# Substitutions in a minibinder against a Patescibacteria serine hydrolase FSH domain protein

The target was a serine hydrolase FSH domain-containing protein from the Patescibacteria group, possibly a single domain of it. The site comprised a β-strand, the helices beside it and nearby loops. All structures and binding outcomes were computed, not measured.

Target sequence: MPNPTEPVIEAWVSHLTKVVGEIDENTFFIGHSIGCQTILRYLENLPEKEKVGGAVFVAGWFSLTNLSGEEEKRIAQPWLDTPINFARIKPHLNKGIAIFSDNDPLVPLDDQHTFQEKLGSDIVIQNQKGHFSGDDGITELPIALESVLKLAK

Starting 94-residue minibinder: MDDLRGERRIYVAAAYRRKDNKERKKMMIRLARKILERLRGRPKPLRARLLASFLNGGDDDDDDNFFVVYVFVYGDDDDDDEVEEEEEEEEEER

A model of the two together, with the target as the first chain:
């Protein structure tokens, strides 16, 4: 489906839409994990002529592994089952950087190819950052900072 | 004239369940503050609005599910270095 019809996805995308308001080439996004999904689906719904300056996708995914809890599976399932139309996203997003961790237990590195091939994103792979979260001992995101500053010049 | 005349808007989107430890929330706040610090040397001080909100996770009474979106706005007409907002506005959906 080219637009989200899943109620959870629609609620998240609508919330982001309300927060963002007007956009132009000076608008930039940083997403972490499911936030990347939200940004992508927000971009998918933009009117044809609108463009943003860029986005940084930290631990972005289109598939997930090793989900251990029933709540995690339930939360993730609509996002895994609802297709994304990358051709509708790419014209809105001229610059992208997708950041992965080589030991992320949830995000397969193979999803880097989707970001690169379908969205034209530059790929950054970090070592031993887990899922880029506090549970992995990660308390700062210097690569995300450097990346968004690079895009925002 | 500087090359940076327009307002820059940086939106940070992340979602955490309330039962997840607070370190995930703190990490995003630290990222936000570092972005603000790095952009201060621009022609205009970075205006930042830290907005924490959450969406219904289904059983909102049971698992304390909430999701947080952090918003940062960089503007050339504002001279505030930061915006002091409540980081725990997770009940705004009522």
């Amino acid at each position: 489906m080219p637009n989200p019809t899943e109620p959870v996805i629609e609620a998240w995308v609508s919330h982001l839409t309300k927060v963002v308001g007007e956009i132009d080439e000076n608008t930039f996004f940083i997403g972490h994990s499911i936030g990347c999904q939200t940004i992508l689906r927000y971009l998918e719904n933009l009117p044809e002529k609108e463009k943003v300056g860029g986005a940084v996708f930290v631990a972005g995914w289109f598939s997930l592994t090793n989900l251990s809890g029933e709540e995690e599976k339930r939360i993730a399932q609509p996002w895994l089952d609802t297709p994304i139309n990358f051709a509708r996203i790419k014209p809105h997003l001229n610059k992208g950087i997708a950041i992965f961790s080589d030991n992320d237990p949830l995000v397969p590195l193979d999803d880097q190819h989707t970001f690169q091939e379908k969205l034209g994103s530059d790929i950054v792979i970090q070592n031993q950052k887990g899922h880029f979260s506090g549970d992995d001992g990660i308390t700062e995101l210097p690569i995300a900072l450097e990346s968004v500053l690079k895009l925002a010049k | 004239m500087d090359d940076l005349r327009g307002e820059r808007r940086i939106y940070v989107a992340a979602a955490y369940r309330r039962k997840d430890n607070k370190e995930r929330k703190k990490m995003m706040i630290r990222l936000a503050r570092k972005i603000l610090e790095r952009l201060r040397g621009r022609p205009k001080p970075l205006r930042a609005r830290l907005l924490a909100s959450f969406l219904n996770g289904g059983d909102d009474d049971d698992d304390d599910n909430f999701f947080v979106v952090y918003v940062f706005v960089y503007g050339d007409d504002d001279d505030d270095d930061e915006v002091e907002e409540e980081e725990e506005e997770e009940e705004e959906e009522r």

The binder's first strand paired with the target's through backbone hydrogen bonds from binder R9, Y11 and A13. Its first helix lay against target residues from D135 to L149, and its second and third strands met target W12, H15 and V19. Each trial was compared with the parent sequence, the best design at that point.

## Trial 1: K19R

Here K19R kept predicted binding steady. Lysine and arginine at this binder helix position both formed a salt bridge with target E71, so either positive side chain appeared adequate.

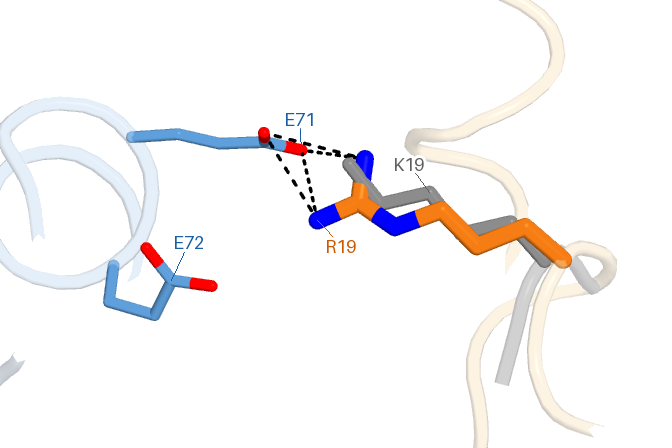
K19R near target E71 and E72, with the old side chain gray, the new one orange and target residues blue. These views use one predicted model apiece and draw its polar contacts as dashes; the description keeps to bonds found in a majority of the models.

## Trial 2: R9E/K34Y/F67Y

With R9E/K34Y/F67Y, predicted binding moved downward. The variant could not be placed reliably on the target. In the parent sequence, binder R9 paired with the backbone of target N26 and F28, K34 formed a salt bridge with target E140, and F67 rested on target W12. The charge reversal, the loss of the lysine or the added hydroxyl could each have been responsible.

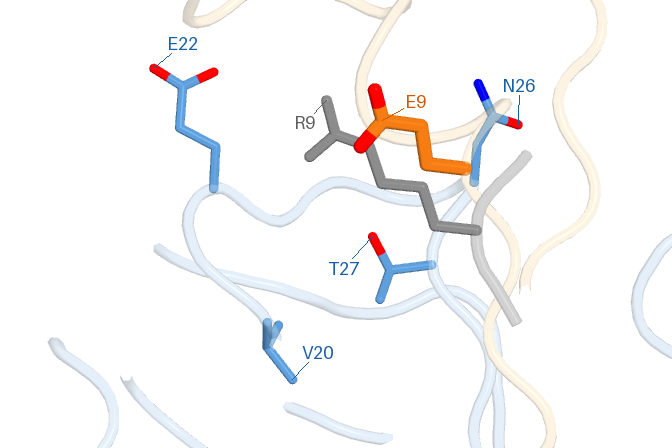
R9E near target V20, E22, N26 and T27, with the variant laid onto the earlier design's pose.

## Trial 3: R8Y/I10Y/Y11V

R8Y/I10Y/Y11V was predicted to be unfavorable for binding. No dependable binding mode emerged. All three substitutions lay in the pairing strand, where binder R8 had touched target A152, I10 had met target I30 and V148, and Y11 had covered target V19, V20, T27 and F29. Valine could hardly span the surface that tyrosine had, although its effect was not isolated.

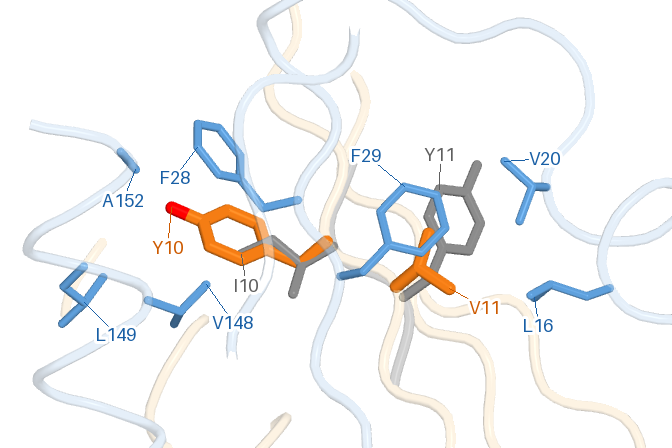
Y11V and I10Y among target L16, V20, F28, F29, V148, L149 and A152.

## Trial 4: E7R/N21Y/F67L

By the model's reckoning, E7R/N21Y/F67L bound about as well as the parent sequence. Binder position 7 only grazed target N26 with either residue. N21Y gave up a hydrogen bond to target D135, while leucine at position 67 kept the contact with target W12, suggesting that a ring was not required there.

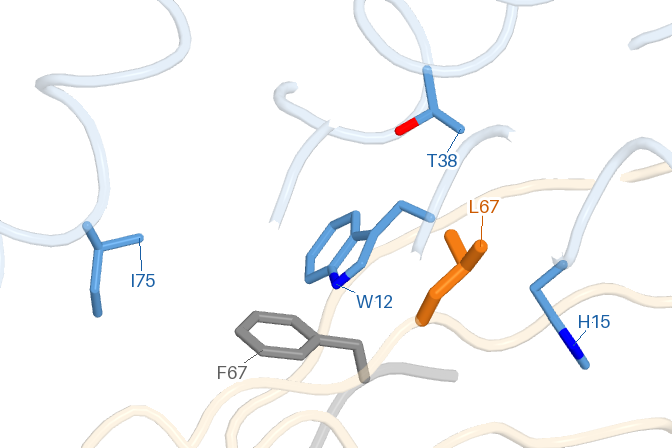
F67L near target W12, H15, T38 and I75.

## Trial 5: A13V/E23K/R24E

Relative to the parent sequence, A13V/E23K/R24E was expected to bind better. Binder V13 retained the strand pairing and the contacts with target G35 and I39, and also reached target L16 and T38, plausibly filling nonpolar space that alanine had left empty. In the binder helix, K23 settled against target G134, and position 24 exchanged a salt bridge with target D135 for a hydrogen bond to the G134 backbone. The contributions could not be separated, and all three substitutions were carried forward.

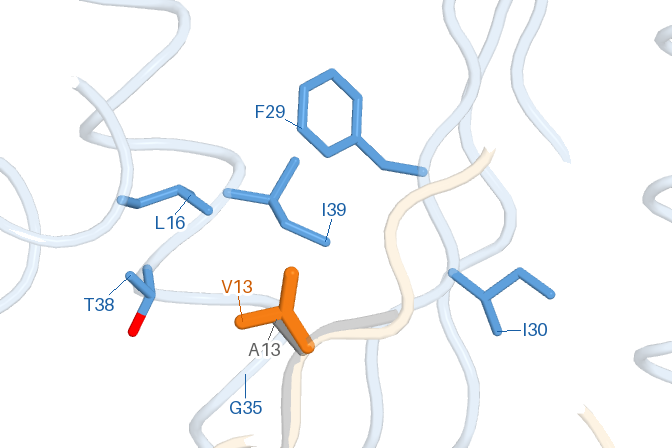
A13V among target L16, F29, I30, G35, T38 and I39.

## Trial 6: Y70F

Y70F seemed not to matter for predicted binding. Neither residue at this position in the binder's third strand made persistent contact with the target, so the hydroxyl was apparently dispensable.

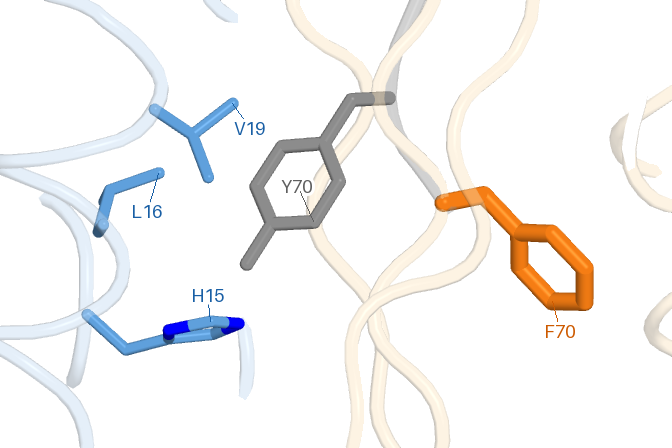
Y70F near target H15, L16 and V19.

## Trial 7: R17T/M27R/Y70F

Here R17T/M27R/Y70F lowered predicted binding. R17T removed a salt bridge with target E72. Binder M27 had nestled against target I138, T139, E140 and L141, whereas arginine lay against target S133 and G134, perhaps because its charge suited the partly nonpolar patch poorly. Since Y70F alone had been neutral, one or both of the other substitutions probably caused the decline.

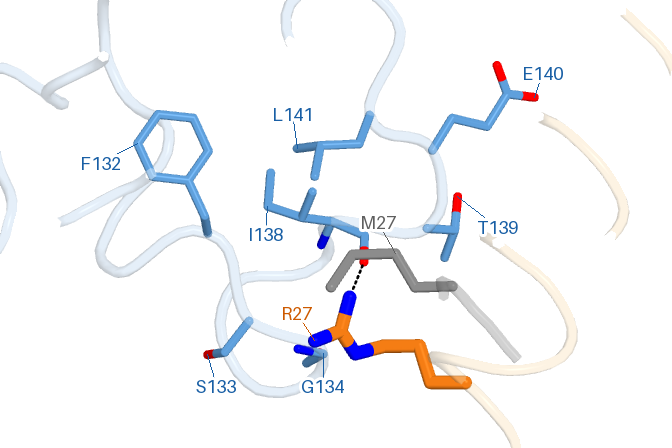
M27R beside target F132, S133, G134, I138, T139, E140 and L141.

## Trial 8: I10Y

For I10Y, the direction of predicted binding was downward. Tyrosine in the binder's pairing strand kept isoleucine's contacts with target F28, I30 and V148 and added target A152, so the contacts did not explain the result. A rigid ring with a polar tip may have fitted this hydrophobic space less well.

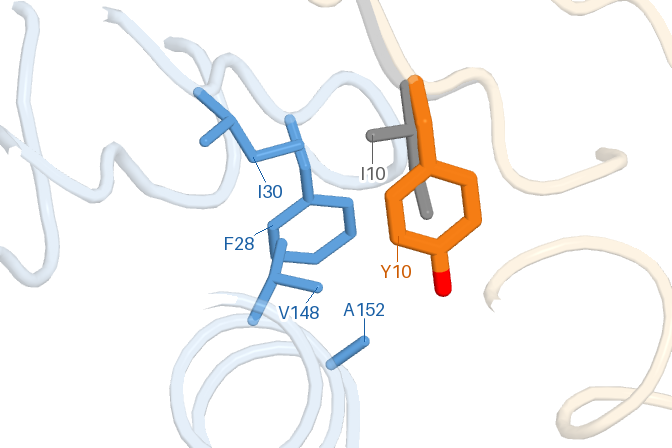
I10Y among target F28, I30, V148 and A152.

## Trial 9: V13H/R38H/L55Y

V13H/R38H/L55Y was unfavorable for computed binding. Binder H13 preserved the strand pairing but lost target L16 and put a polar ring in largely nonpolar surroundings. R38H removed a salt bridge with target E146, and L55Y traded target H15 for A11 while keeping W12. Any of these could have contributed.

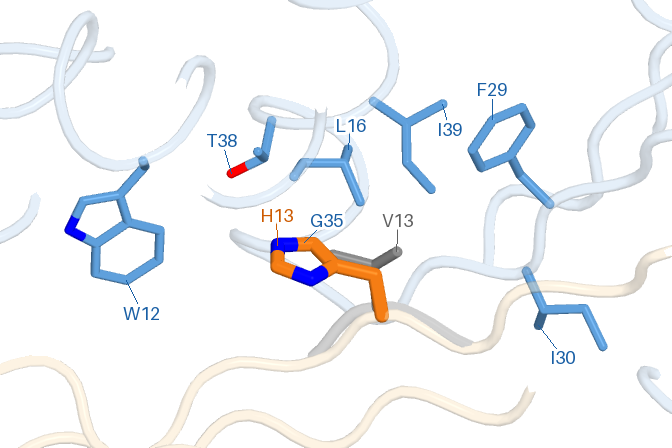
V13H among target W12, L16, F29, I30, G35, T38 and I39.

## Trial 10: V12I

The model judged the V12I variant a stronger binder than the parent sequence. Both residues at this position in the binder's pairing strand rested on target I30, and no new partner appeared. Isoleucine's extra carbon may have tightened the packing while keeping the β-branching that suits a strand. V12I was carried forward.

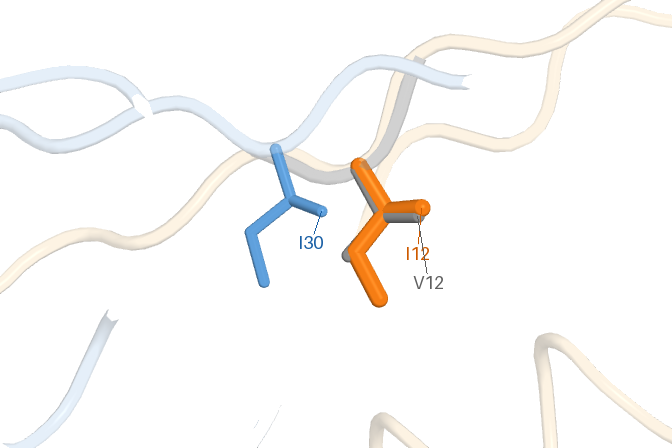
V12I beside target I30.

## Trial 11: M27L

Relative to the parent sequence, M27L was predicted to bind about the same. Binder L27 kept methionine's contacts with target I138 through L141 and added target S133. Unlike arginine, this similarly sized hydrophobic residue stayed on the patch.

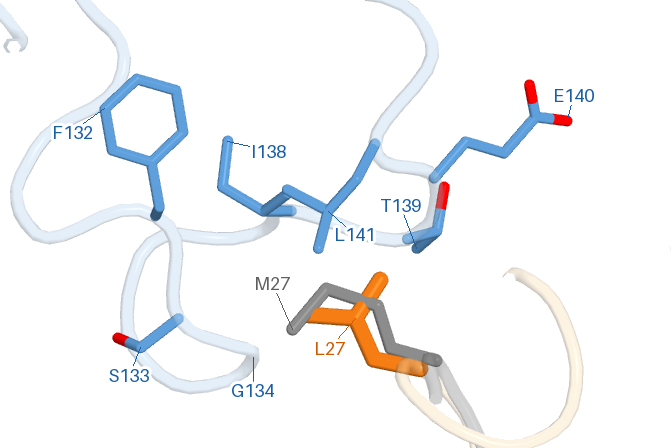
M27L beside target F132, S133, G134, I138, T139, E140 and L141.

## Trial 12: I10M

I10M appeared to make little difference to modelled binding. Binder M10 retained target F28 and V148 but lost I30. Together with the tyrosine result, this suggested that a nonpolar, nonaromatic side chain mattered more here than the exact set of partners.

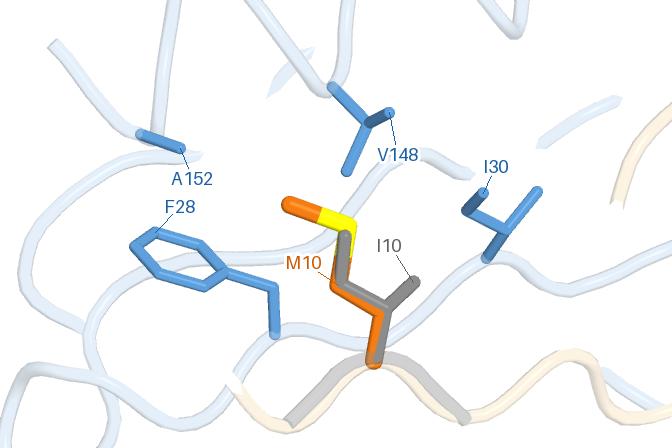
I10M among target F28, I30, V148 and A152.

## Trial 13: R8F/Y16G/L51K

Here R8F/Y16G/L51K left predicted binding roughly unchanged. Binder F8 lay against target F28 and A152, without arginine's hydrogen bond to the A152 backbone. Y16G removed packing and a hydrogen bond with target H32, and L51K lost target V19. Either these contacts contributed little, or gains and losses offset each other.

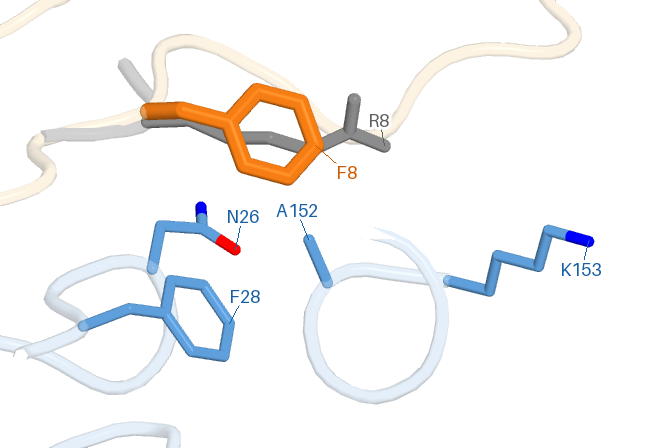
R8F near target N26, F28, A152 and K153.

## Trial 14: I12K/E24T/S53D

With I12K/E24T/S53D, predicted binding fell sharply. Binder K12 no longer met target I30, and D53 lost serine's hydrogen bond to target H15, while T24 still bonded to the target G134 backbone. The binder shifted, losing its R8 contacts with target A152 and the pairing of R9 with target N26. A charge at the hydrophobic position 12 was a plausible cause, but was not tested alone.

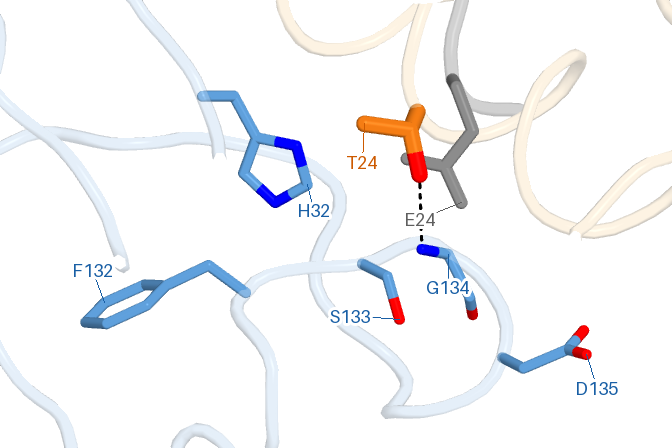
E24T near target H32, F132, S133, G134 and D135.

## Trial 15: R8F

R8F on its own was neutral for predicted binding. The binder's new ring touched target N26, F28 and A152, which may have made up for the lost hydrogen bond to A152. This suggested that R8F had not been masking a large cost of Y16G/L51K.

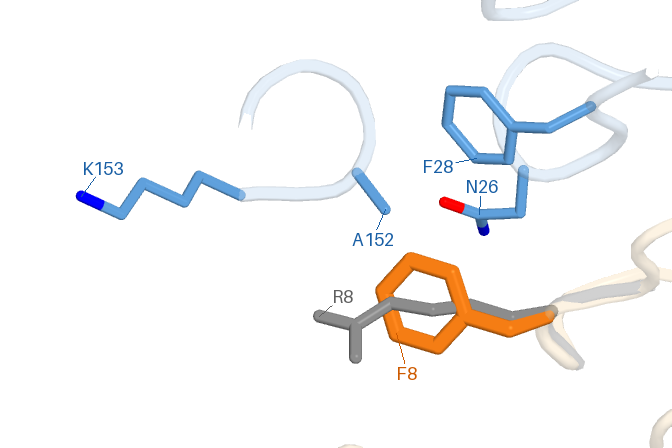
R8F beside target N26, F28, A152 and K153.

## Trial 16: M27L/L55W/F66L

By the model's reckoning, M27L/L55W/F66L was about as good a binder as the parent sequence. Binder L27 again covered target I138 through L141. L55W lost contact with target V8 and W12, and F66L lost target I75 and only brushed W12. These contacts of the binder's second and third strands thus appeared to contribute little.

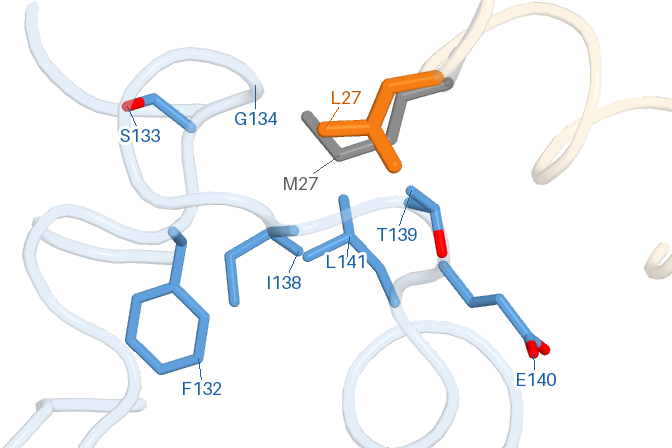
M27L near target F132, S133, G134, I138, T139, E140 and L141.

## Trial 17: E7S/I10P/Y16Q

Relative to the parent sequence, E7S/I10P/Y16Q was expected to bind far worse. The model found no credible placement for it. Binder E7 had scarcely touched target N26, and the Y16 contacts with target H32 had earlier seemed dispensable. I10P was therefore the likeliest cause, though not isolated: it replaced the residue lying on target F28, I30 and V148 with proline, which lacks an amide hydrogen and tends to disrupt strands.

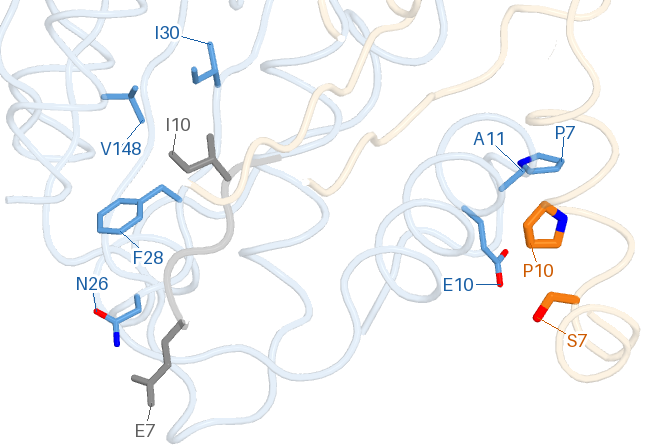
I10P and E7S near target P7, E10, A11, N26, F28, I30 and V148, with the variant laid onto the earlier design's pose.

## Trial 18: D64W

D64W seemed to help predicted binding greatly. Aspartate in the binder's third strand had made no lasting contact, whereas tryptophan packed against target W12, E71 and I75 and hydrogen-bonded to E71. The indole probably suited this mixed surface by offering both a broad nonpolar face and a hydrogen-bond donor, and removing a negative charge near target E71 may also have helped. Binder L51, L55 and F66 lost contact with target V19, W12 and I75, respectively. D64W was retained.

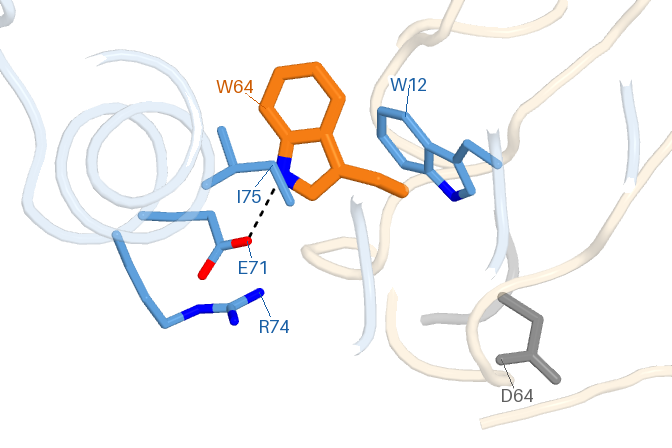
D64W among target W12, E71, R74 and I75, with the old binder laid onto the new pose.

## The resulting design

The best design combined V12I, A13V, E23K, R24E and D64W. Its interface was modelled with confidence, and it was predicted to bind far better than the starting design.

Final sequence: MDDLRGERRIYIVAAYRRKDNKKEKKMMIRLARKILERLRGRPKPLRARLLASFLNGGDDDDDWNFFVVYVFVYGDDDDDDEVEEEEEEEEEER

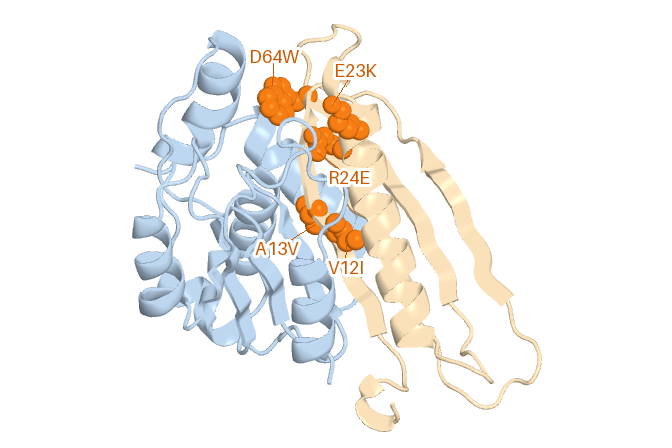
The final complex, with the target pale blue, the binder pale orange and side chains that differ from the start as orange spheres.

## What the predictions favored

The predictions favored an intact binder strand paired with target N26 to H32, carrying isoleucine or methionine at position 10, isoleucine at 12 and valine at 13, with Y11 covering target V19, V20, T27 and F29. In the binder helix, methionine or leucine suited position 27, while L31, I35 and L39 met the target's nonpolar helix face around L145 to L149. Binder R17, K23, K34 and R38 faced target E72, D135, E140 and E146 with complementary charge, although none was tested alone. The largest single gain came from tryptophan at binder position 64, against target W12, E71 and I75.

Binder positions 7, 8, 16, 19, 21, 51, 55, 66, 67 and 70 tolerated at least one substitution. The predictions argued against tyrosine at position 10 and, from combined substitutions only, against proline at 10, valine at 11, lysine at 12, histidine at 13 and arginine at 27.